# A nanobody against 6-carboxy-5,6,7,8-tetrahydropterin synthase

The surface this nanobody covers on 6-carboxy-5,6,7,8-tetrahydropterin synthase from Flammeovirgaceae combines strands, loops and short stretches of helix, with charged, polar and nonpolar side chains close together. Every verdict on binding comes from a prediction, so structures and outcomes alike are computed, not measured.

Target sequence: MKIFKSYTFEAAHFLPHMPEGHPCRRIHGHSWKMELHFDGELVMPYEWLIDFHEIDTAVDPIYKILDHNFLNEVEGLENPTSEVISIWVWNKVKAKLPALYKVVIFETPEAGSEYLGE

Starting nanobody: QVQLVESGGGLVQPGGSLRLSCAASGFTFEIVSMGWYRQAPGKQRELVARFKDEDYTLYADSVKGRFTISGDNAKNTVYLQMNSLKPEDTAVYYCNAFARDREDPHVYEFYWGQGTQVTVSS

Modelled complex:
């Protein structure tokens, strides 16, 4: 069985390795979307994979770090591409929720990164 | 226009304490977080501490355990309690606000105070 849960957060970043004058070198914000995807067996007697509230509980600490923040000041996000953010989210959540198999980070509605743990 | 008013700097002996405060005023932007940076002579400006809310504070490694940042988001005010001060803490301390434009919510800027001198001298 596969399930997912998504979260939106508002955050600013810049990409420090871009040349001066490049638009991504300046601090700017996005409305980000984060998807967490889970794969596993149904759990009796509830016949769900995971309670969605359990997912929310595991995510809440990292959501509070990401939302309404300047990502470049967060440890591990000094170069905050969608790829780096997806890995960072995986590393924070996987141990709490072992059924996690994919993290998707959308920087814009049209563009994002998928991380599958390897 | 955002204005940041700092207070609490001064001269202290090593091992002493100071409390810095900073109040932001202005009504055309949303303050996301506030913090303190410092700049010693001949050095680059460095982050000391940042306060977003009760769930997120950030400290430079050099000040952890000695400095405590706190804030009152309703008053747009941030405080820095500096204990066990060392000569190496001597610098100009700048209040900083990280703010989001209300008309374009993807535009963010840092705003800076004038700075307050902290001198730790034996």
């Amino acid at each position: 069985m596969k399930i997912f849960k998504s979260y939106t957060f508002e955050a600013a970043h810049f990409l420090p390795h871009m040349p001066e004058g490049h638009p991504c070198r300046r601090i700017h914000g996005h409305s980000w979307k984060m998807e967490l995807h889970f794969d596993g067996e149904l759990v009796m007697p509830y016949e769900w994979l995971i309670d969605f509230h359990e997912i929310d509980t595991a995510v809440d600490p990292i959501y509070k770090i990401l939302d309404h923040n300047f990502l470049n000041e967060v440890e591990g996000l000094e170069n905050p591409t969608s790829e780096v953010i997806s890995i960072w989210v995986w590393n924070k959540v996987k141990a709490k929720l072992p059924a996690l198999y994919k993290v998707v980070i959308f920087e814009t509605p049209e563009a994002g990164s998928e991380y599958l743990g390897e | 226009q955002v204005q940041l008013v700092e207070s609490g700097g001064g001269l202290v002996q090593p091992g002493g304490s100071l409390r810095l405060s900073c109040a932001a005023s202005g009504f055309t932007f949303e303050i996301v977080s506030m913090g303190w940076y410092r700049q010693a002579p001949g050095k680059q400006r460095e982050l000391v501490a940042r306060f977003k809310d009760e769930d997120y504070t950030l400290y430079a490694d050099s000040v952890k355990g000695r400095f405590t940042i706190s804030g009152d988001n309703a008053k747009n005010t941030v405080y820095l309690q500096m204990n066990s001060l060392k000569p190496e803490d001597t610098a100009v301390y700048y209040c900083n606000a990280f703010a989001r434009d209300r008309e374009d919510p993807h535009v963010y800027e840092f705003y800076w105070g004038q700075g307050t001198q902290v001198t730790v001298s034996s």

Residues are numbered sequentially along each chain, not by an antibody scheme. At the start, the binder's CDR3 covers target E10, A12, I27, G29 to S31, H68 and F70. CDR2 meets target K64, I65, D67, N69 and E73, while CDR1 touches H68 and the framework reaches E73. Each trial mutates the template, meaning the best design so far, and is compared with it.

## Trial 1: Y56H

How does Y56H change affinity for the target? It probably lowers it sharply. In CDR2, the binder's Y56 rests against target I65 and N69, whereas the histidine variant has no reliable placement. A smaller, more polar ring may cover the nonpolar I65 poorly.

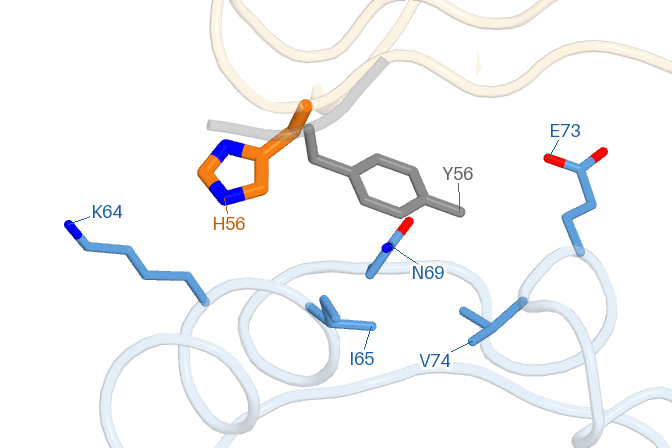
Y56H beside target K64, I65, N69 and E73, with the old side chain gray, the new one orange and target residues blue. Only one of the repeated predictions is pictured each time, with dashes for its possible hydrogen bonds; the discussion ignores those that don't recur across predictions.

## Trial 2: Y56I

Does Y56I weaken or strengthen the association? It is predicted to weaken it. Isoleucine keeps target I65 and touches K64, but gives up N69. Elsewhere, contacts shift both ways, and the salt bridge from binder R100 to target E10 disappears. A branched aliphatic group seems unable to span I65 and N69 as tyrosine does.

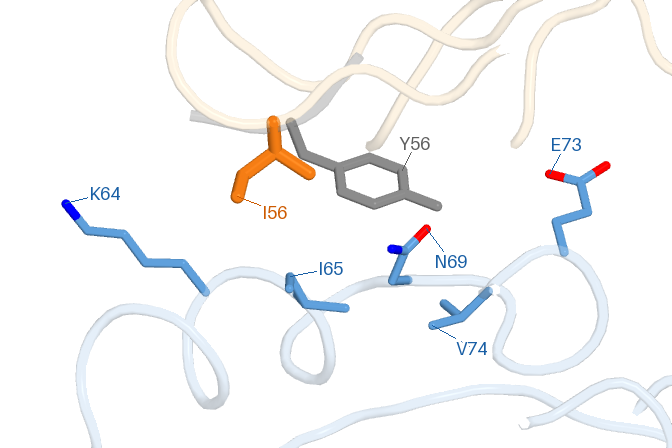
Y56I near target K64, I65 and N69.

## Trial 3: V32Y+Y56L

By the best estimate, does V32Y+Y56L strengthen, weaken or preserve binding? It weakens it greatly, by this estimate. The binder's V32, in CDR1, lies against target H68, and Y56 against I65 and N69. The variant cannot be docked with confidence. Crowding at 32 and a missing ring at 56 are both plausible causes, and this trial cannot separate them.

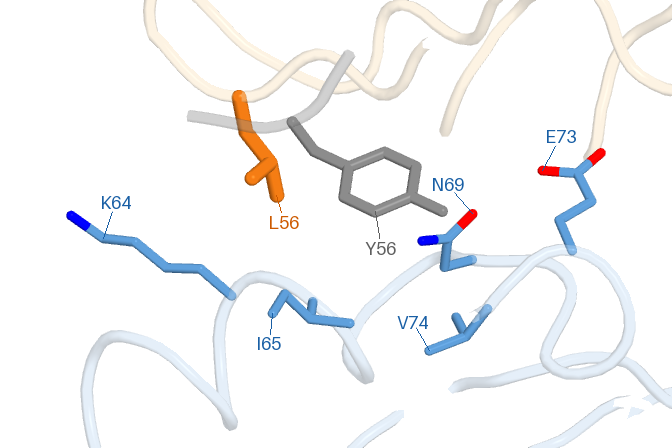
Y56L near target K64, I65 and N69.

## Trial 4: Y108P

Is the Y108P variant expected to keep, gain or lose binding? It is likely to lose a great deal. The binder's Y108, in CDR3, covers target A12 and G29, and no dependable pose emerges without it. Such small residues leave a flat patch that probably suits a broad ring. Proline also constrains the backbone.

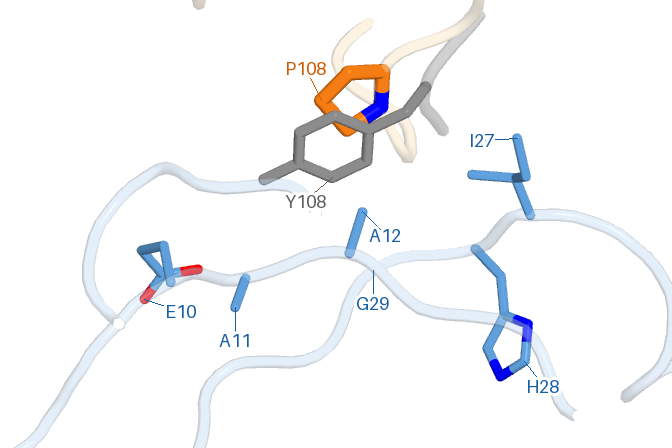
Y108P laid onto the template's pose, near target A12, I27 and G29.

## Trial 5: R50N

Up, down or flat: predicted binding after R50N? Far down. The binder's R50, in CDR2, lies along target E73 and forms a salt bridge with it. The variant's position is uncertain, but asparagine is short and neutral and could not supply that charge pairing.

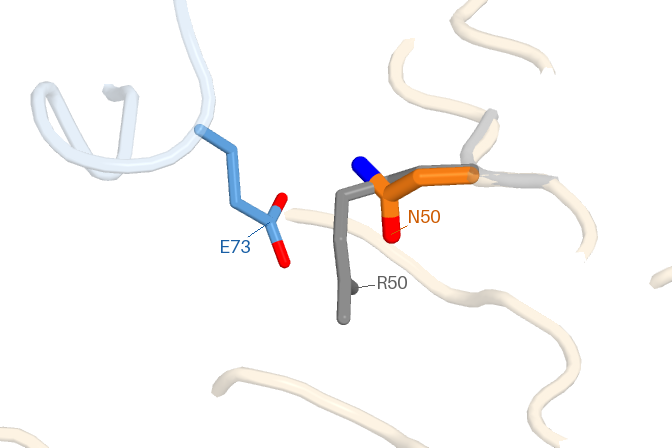
R50N laid onto the template's pose, facing target E73.

## Trial 6: V32E+F98Y

How does V32E+F98Y change affinity? It probably lowers it. Binder E32 only grazes target H68. In CDR3, F98 lies against target A12, I27 and F70, while Y98 trades A12 and I27 for N69, hydrogen bonding to it and to the backbone of H68 and F70. The salt bridge from binder R100 to target E10 also goes. The new hydrogen bonds apparently fail to offset the losses, though neither mutation can be blamed alone.

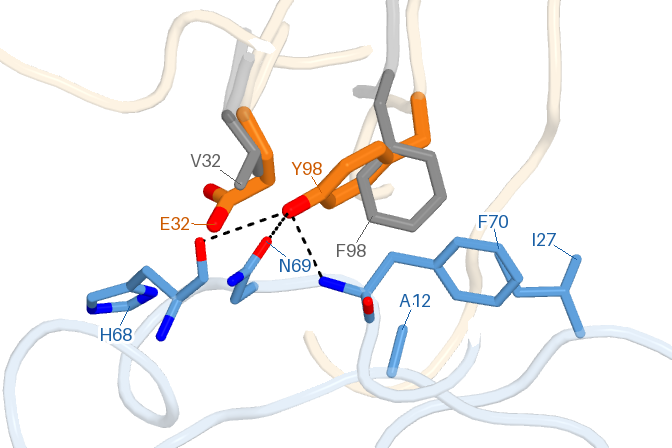
V32E+F98Y among target A12, I27, H68, N69 and F70.

## Trial 7: P105I

Does P105I weaken or strengthen the association? It strengthens it in the prediction. The binder's P105, in CDR3, has no consistent contact, and isoleucine merely brushes target E10 and S31. So little contact does not explain the gain, although removing proline might let the loop settle better. P105I joins the template.

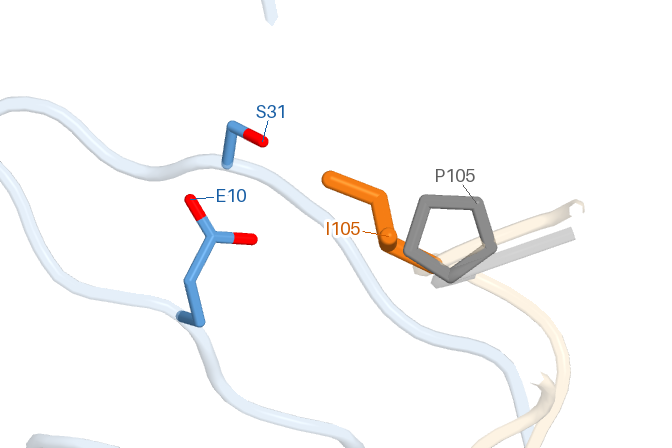
P105I near target E10 and S31.

## Trial 8: Y108R

Would Y108R be estimated to strengthen, weaken or preserve binding? The estimate is a severe weakening. The ring over target A12 and G29 is gone, and the complex has no trustworthy arrangement. Arginine is large, but a flexible, charged chain is probably a poor cover for this uncharged patch.

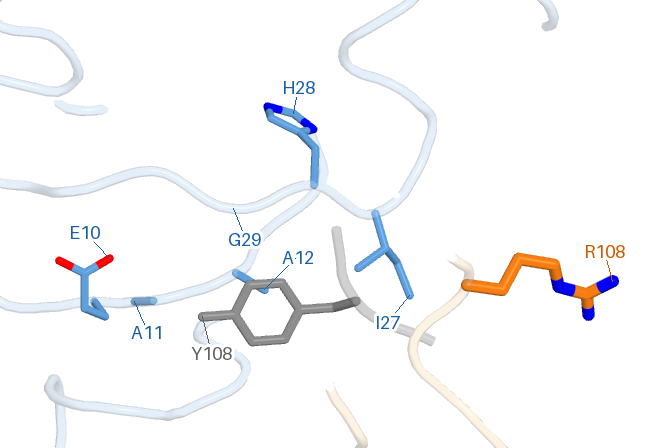
Y108R laid onto the template's pose, near target E10, A12 and G29.

## Trial 9: L58K

Should L58K keep, gain or lose binding? It is predicted to gain. The binder's L58, in CDR2, leans against target E73, while lysine hydrogen bonds to that residue's backbone. A positive charge plausibly suits the neighborhood of target E73 and E75, although no new salt bridge appears. The template now carries L58K+P105I.

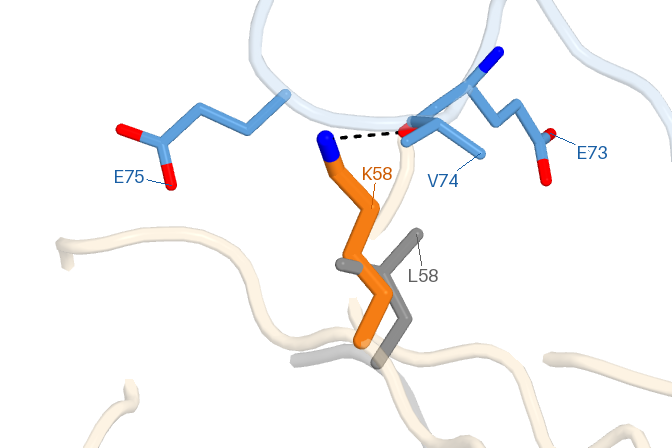
L58K beside target E73, V74 and E75.

## Trial 10: R50F

Up, down or flat: computed binding after R50F? Steeply down. The binder gives up R50's salt bridge to target E73 and finds no convincing pose. Since both small, polar asparagine and bulky phenylalanine fare badly, arginine's charge and reach are probably what matter.

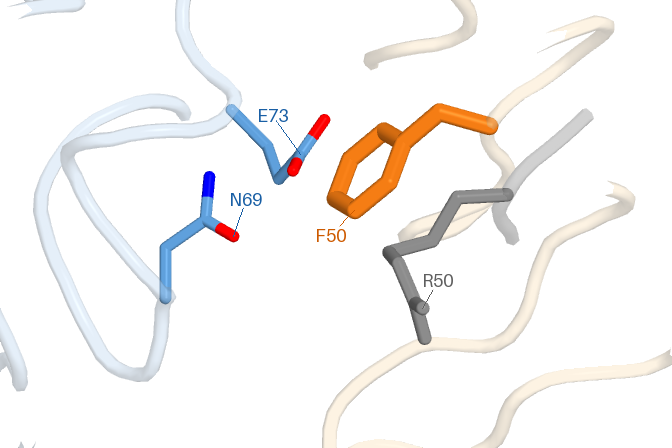
R50F near target N69 and E73.

## Trial 11: Y56W+Y108L

What does Y56W+Y108L do to affinity? It probably lowers it a long way. Binder W56 keeps target I65 but exchanges N69 for E73 and V74. Binder L108 keeps target A12 but exchanges G29 for A11, and binder H106 also stops nestling against G29. Both sites remain in contact, apparently with a poorer fit, and their shares of the loss are unknown.

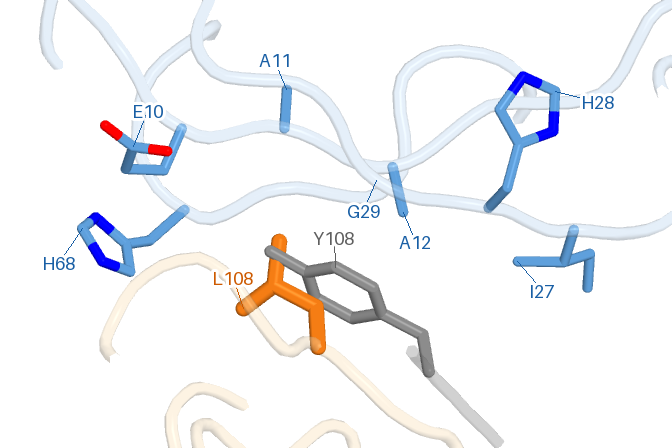
Y108L near target A11, A12 and G29.

## Trial 12: H106L

Does H106L weaken or strengthen the association? It is predicted to weaken it greatly. In CDR3, the binder's H106 sits against target G29 and H30, pairs backbone to backbone with G29, and hydrogen bonds to S31, including its backbone. Leucine preserves everything except the bonds to S31, which suggests that histidine's polar ring is essential here.

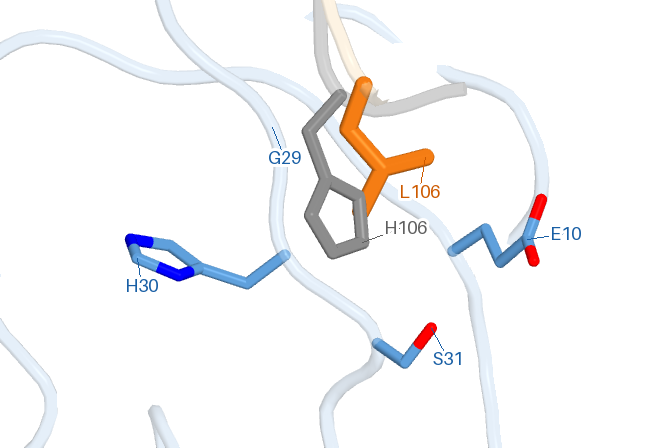
H106L beside target G29, H30 and S31.

## Trial 13: F98Y

By the best estimate, does F98Y alone strengthen, weaken or preserve binding? It weakens it greatly, by this estimate. Binder Y98 retains target I27 and F70 but loses A12, as in trial 6, and this time forms no hydrogen bonds to the target. The added hydroxyl probably fits poorly into a mostly nonpolar site.

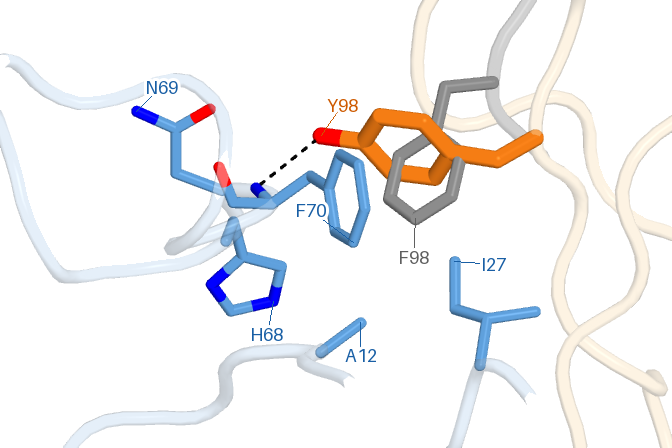
F98Y among target A12, I27 and F70.

## Trial 14: K52P+H106N

Is K52P+H106N expected to keep, gain or lose binding? A heavy loss is likely. The binder's K52, in CDR2, hydrogen bonds to the backbone of target K64 and D67 and touches H68 and N69. The variant yields no credible pose. Proline cannot donate those bonds, and asparagine at 106 may fall short of target S31, so either could be responsible.

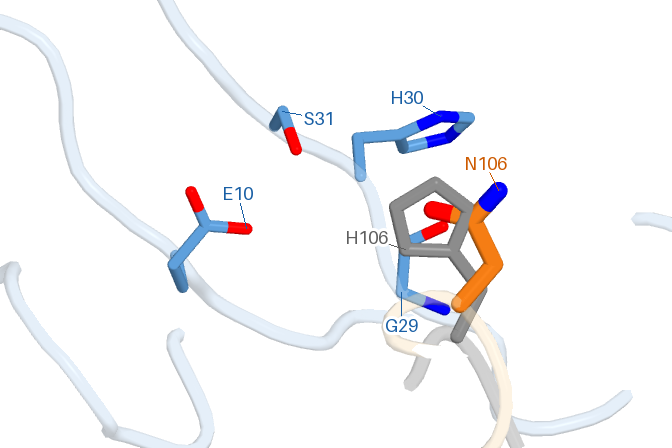
H106N near target G29, H30 and S31.

## Trial 15: F98S+R100T

Up, down or flat: modelled binding after F98S+R100T? Far down. In this template, binder F98 meets target A12, I27 and F70, and R100 hydrogen bonds to target H68. With both CDR3 side chains shortened, the placement becomes unreliable. A nonpolar gap and a lost hydrogen bond may each contribute.

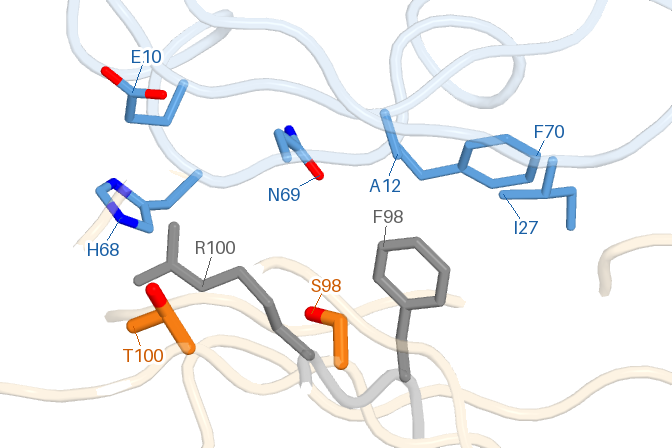
F98S+R100T near target E10, A12, I27, H68 and F70.

## Trial 16: Y108T

How does Y108T change affinity? It probably lowers it drastically. Threonine keeps a hydroxyl but lacks the ring that covers target A12 and G29, and the prediction settles on no firm pose. Together with the other replacements at binder position 108, this points to a need for a broad, flat side chain.

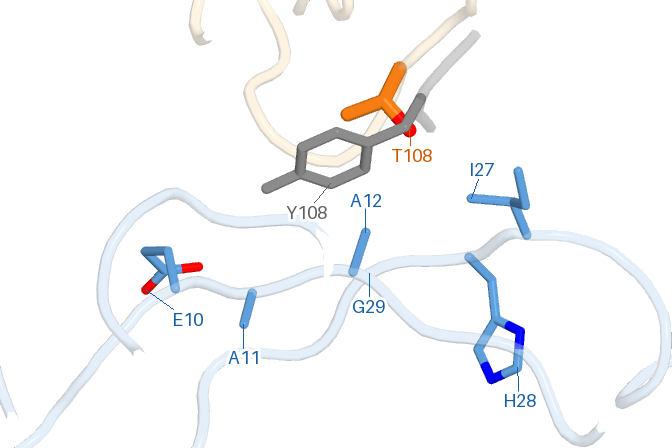
Y108T laid onto the template's pose, near target A12, I27 and G29.

## Trial 17: R100W

Does R100W weaken or strengthen the association? The prediction is a much weaker one. The binder's R100 hydrogen bonds to target H68, and the tryptophan variant cannot be positioned reliably. A rigid ring may be unable to reach H68 as arginine does, and it removes a positive charge near target E10.

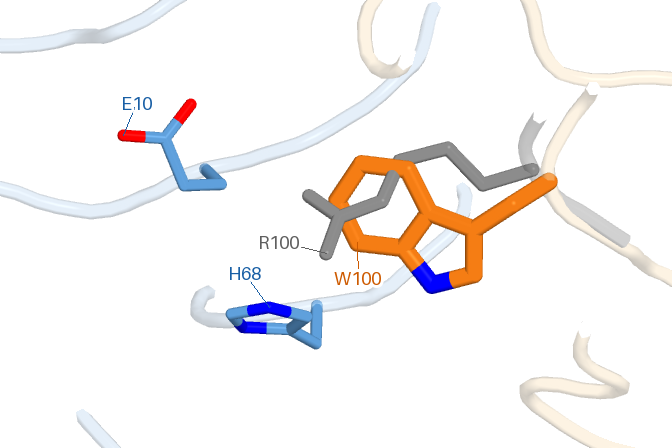
R100W near target E10 and H68.

## Trial 18: K52Q

Would K52Q be estimated to strengthen, weaken or preserve binding? The estimate is a steep weakening. Glutamine keeps the hydrogen bond to the backbone of target D67 but loses K64, H68 and N69. Binder R50, Y56 and F98 also shed contacts. Lysine's long, charged side chain may bridge the target's backbone carbonyls and steady the surrounding interface.

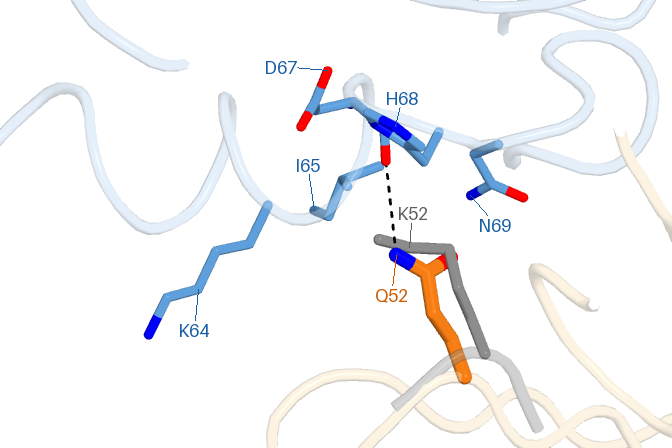
K52Q beside target K64, D67, H68 and N69.

## Trial 19: V32L+F110M

Should V32L+F110M keep, gain or lose binding? It is predicted to gain. Binder L32 only skims target H68. In CDR3, F110 touches target I27 and F70, while methionine keeps just F70, and binder F98 moves from target I27 to N69. These contacts do not explain the gain, and neither mutation can be credited alone. Both enter the template.

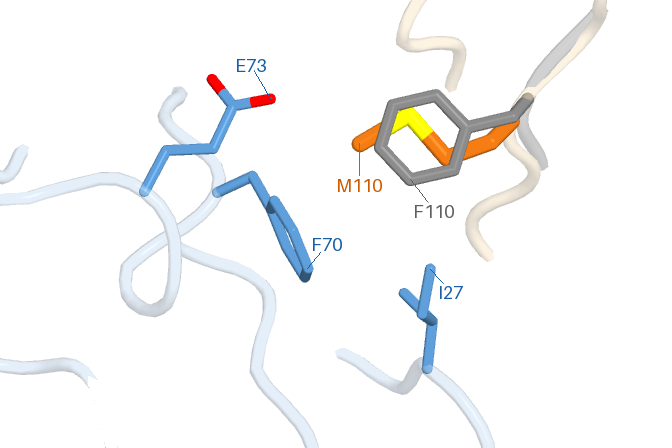
F110M near target I27, F70 and E73.

## What this target wants from a binder

The best design is V32L+L58K+P105I+F110M. It is predicted to bind far better than the starting nanobody, with a moderately confident interface.

Final nanobody: QVQLVESGGGLVQPGGSLRLSCAASGFTFEILSMGWYRQAPGKQRELVARFKDEDYTKYADSVKGRFTISGDNAKNTVYLQMNSLKPEDTAVYYCNAFARDREDIHVYEMYWGQGTQVTVSS

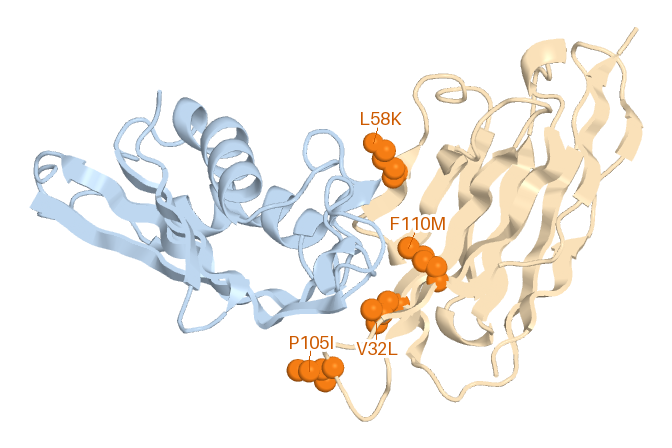
The final complex, with the target pale blue, the binder pale orange and side chains that differ from the start as orange spheres.

In CDR2, the predictions favor R50 for its salt bridge to target E73, K52 for the backbone of target K64 and D67, and Y56 across target I65 and N69. Binder D55 pairs with target K64, and framework Y37 and L47 meet target E73, though no trial varies these three.

In CDR3, they favor an unsubstituted ring at F98 against target A12 and F70, the polar H106 for target S31, and the broad Y108 over target A12 and G29. Arginine also fares best at binder position 100, although it is not among the final design's main contacts.

The predicted gains come at the margins: isoleucine at 105, lysine at 58, and leucine at 32 together with methionine at 110. Of these, only M110 makes a clear final contact, with target F70. The predictions argue against removing the positive charges at 50, 52 or 100, replacing either tyrosine at 56 or 108, adding a hydroxyl at 98, or making 106 nonpolar.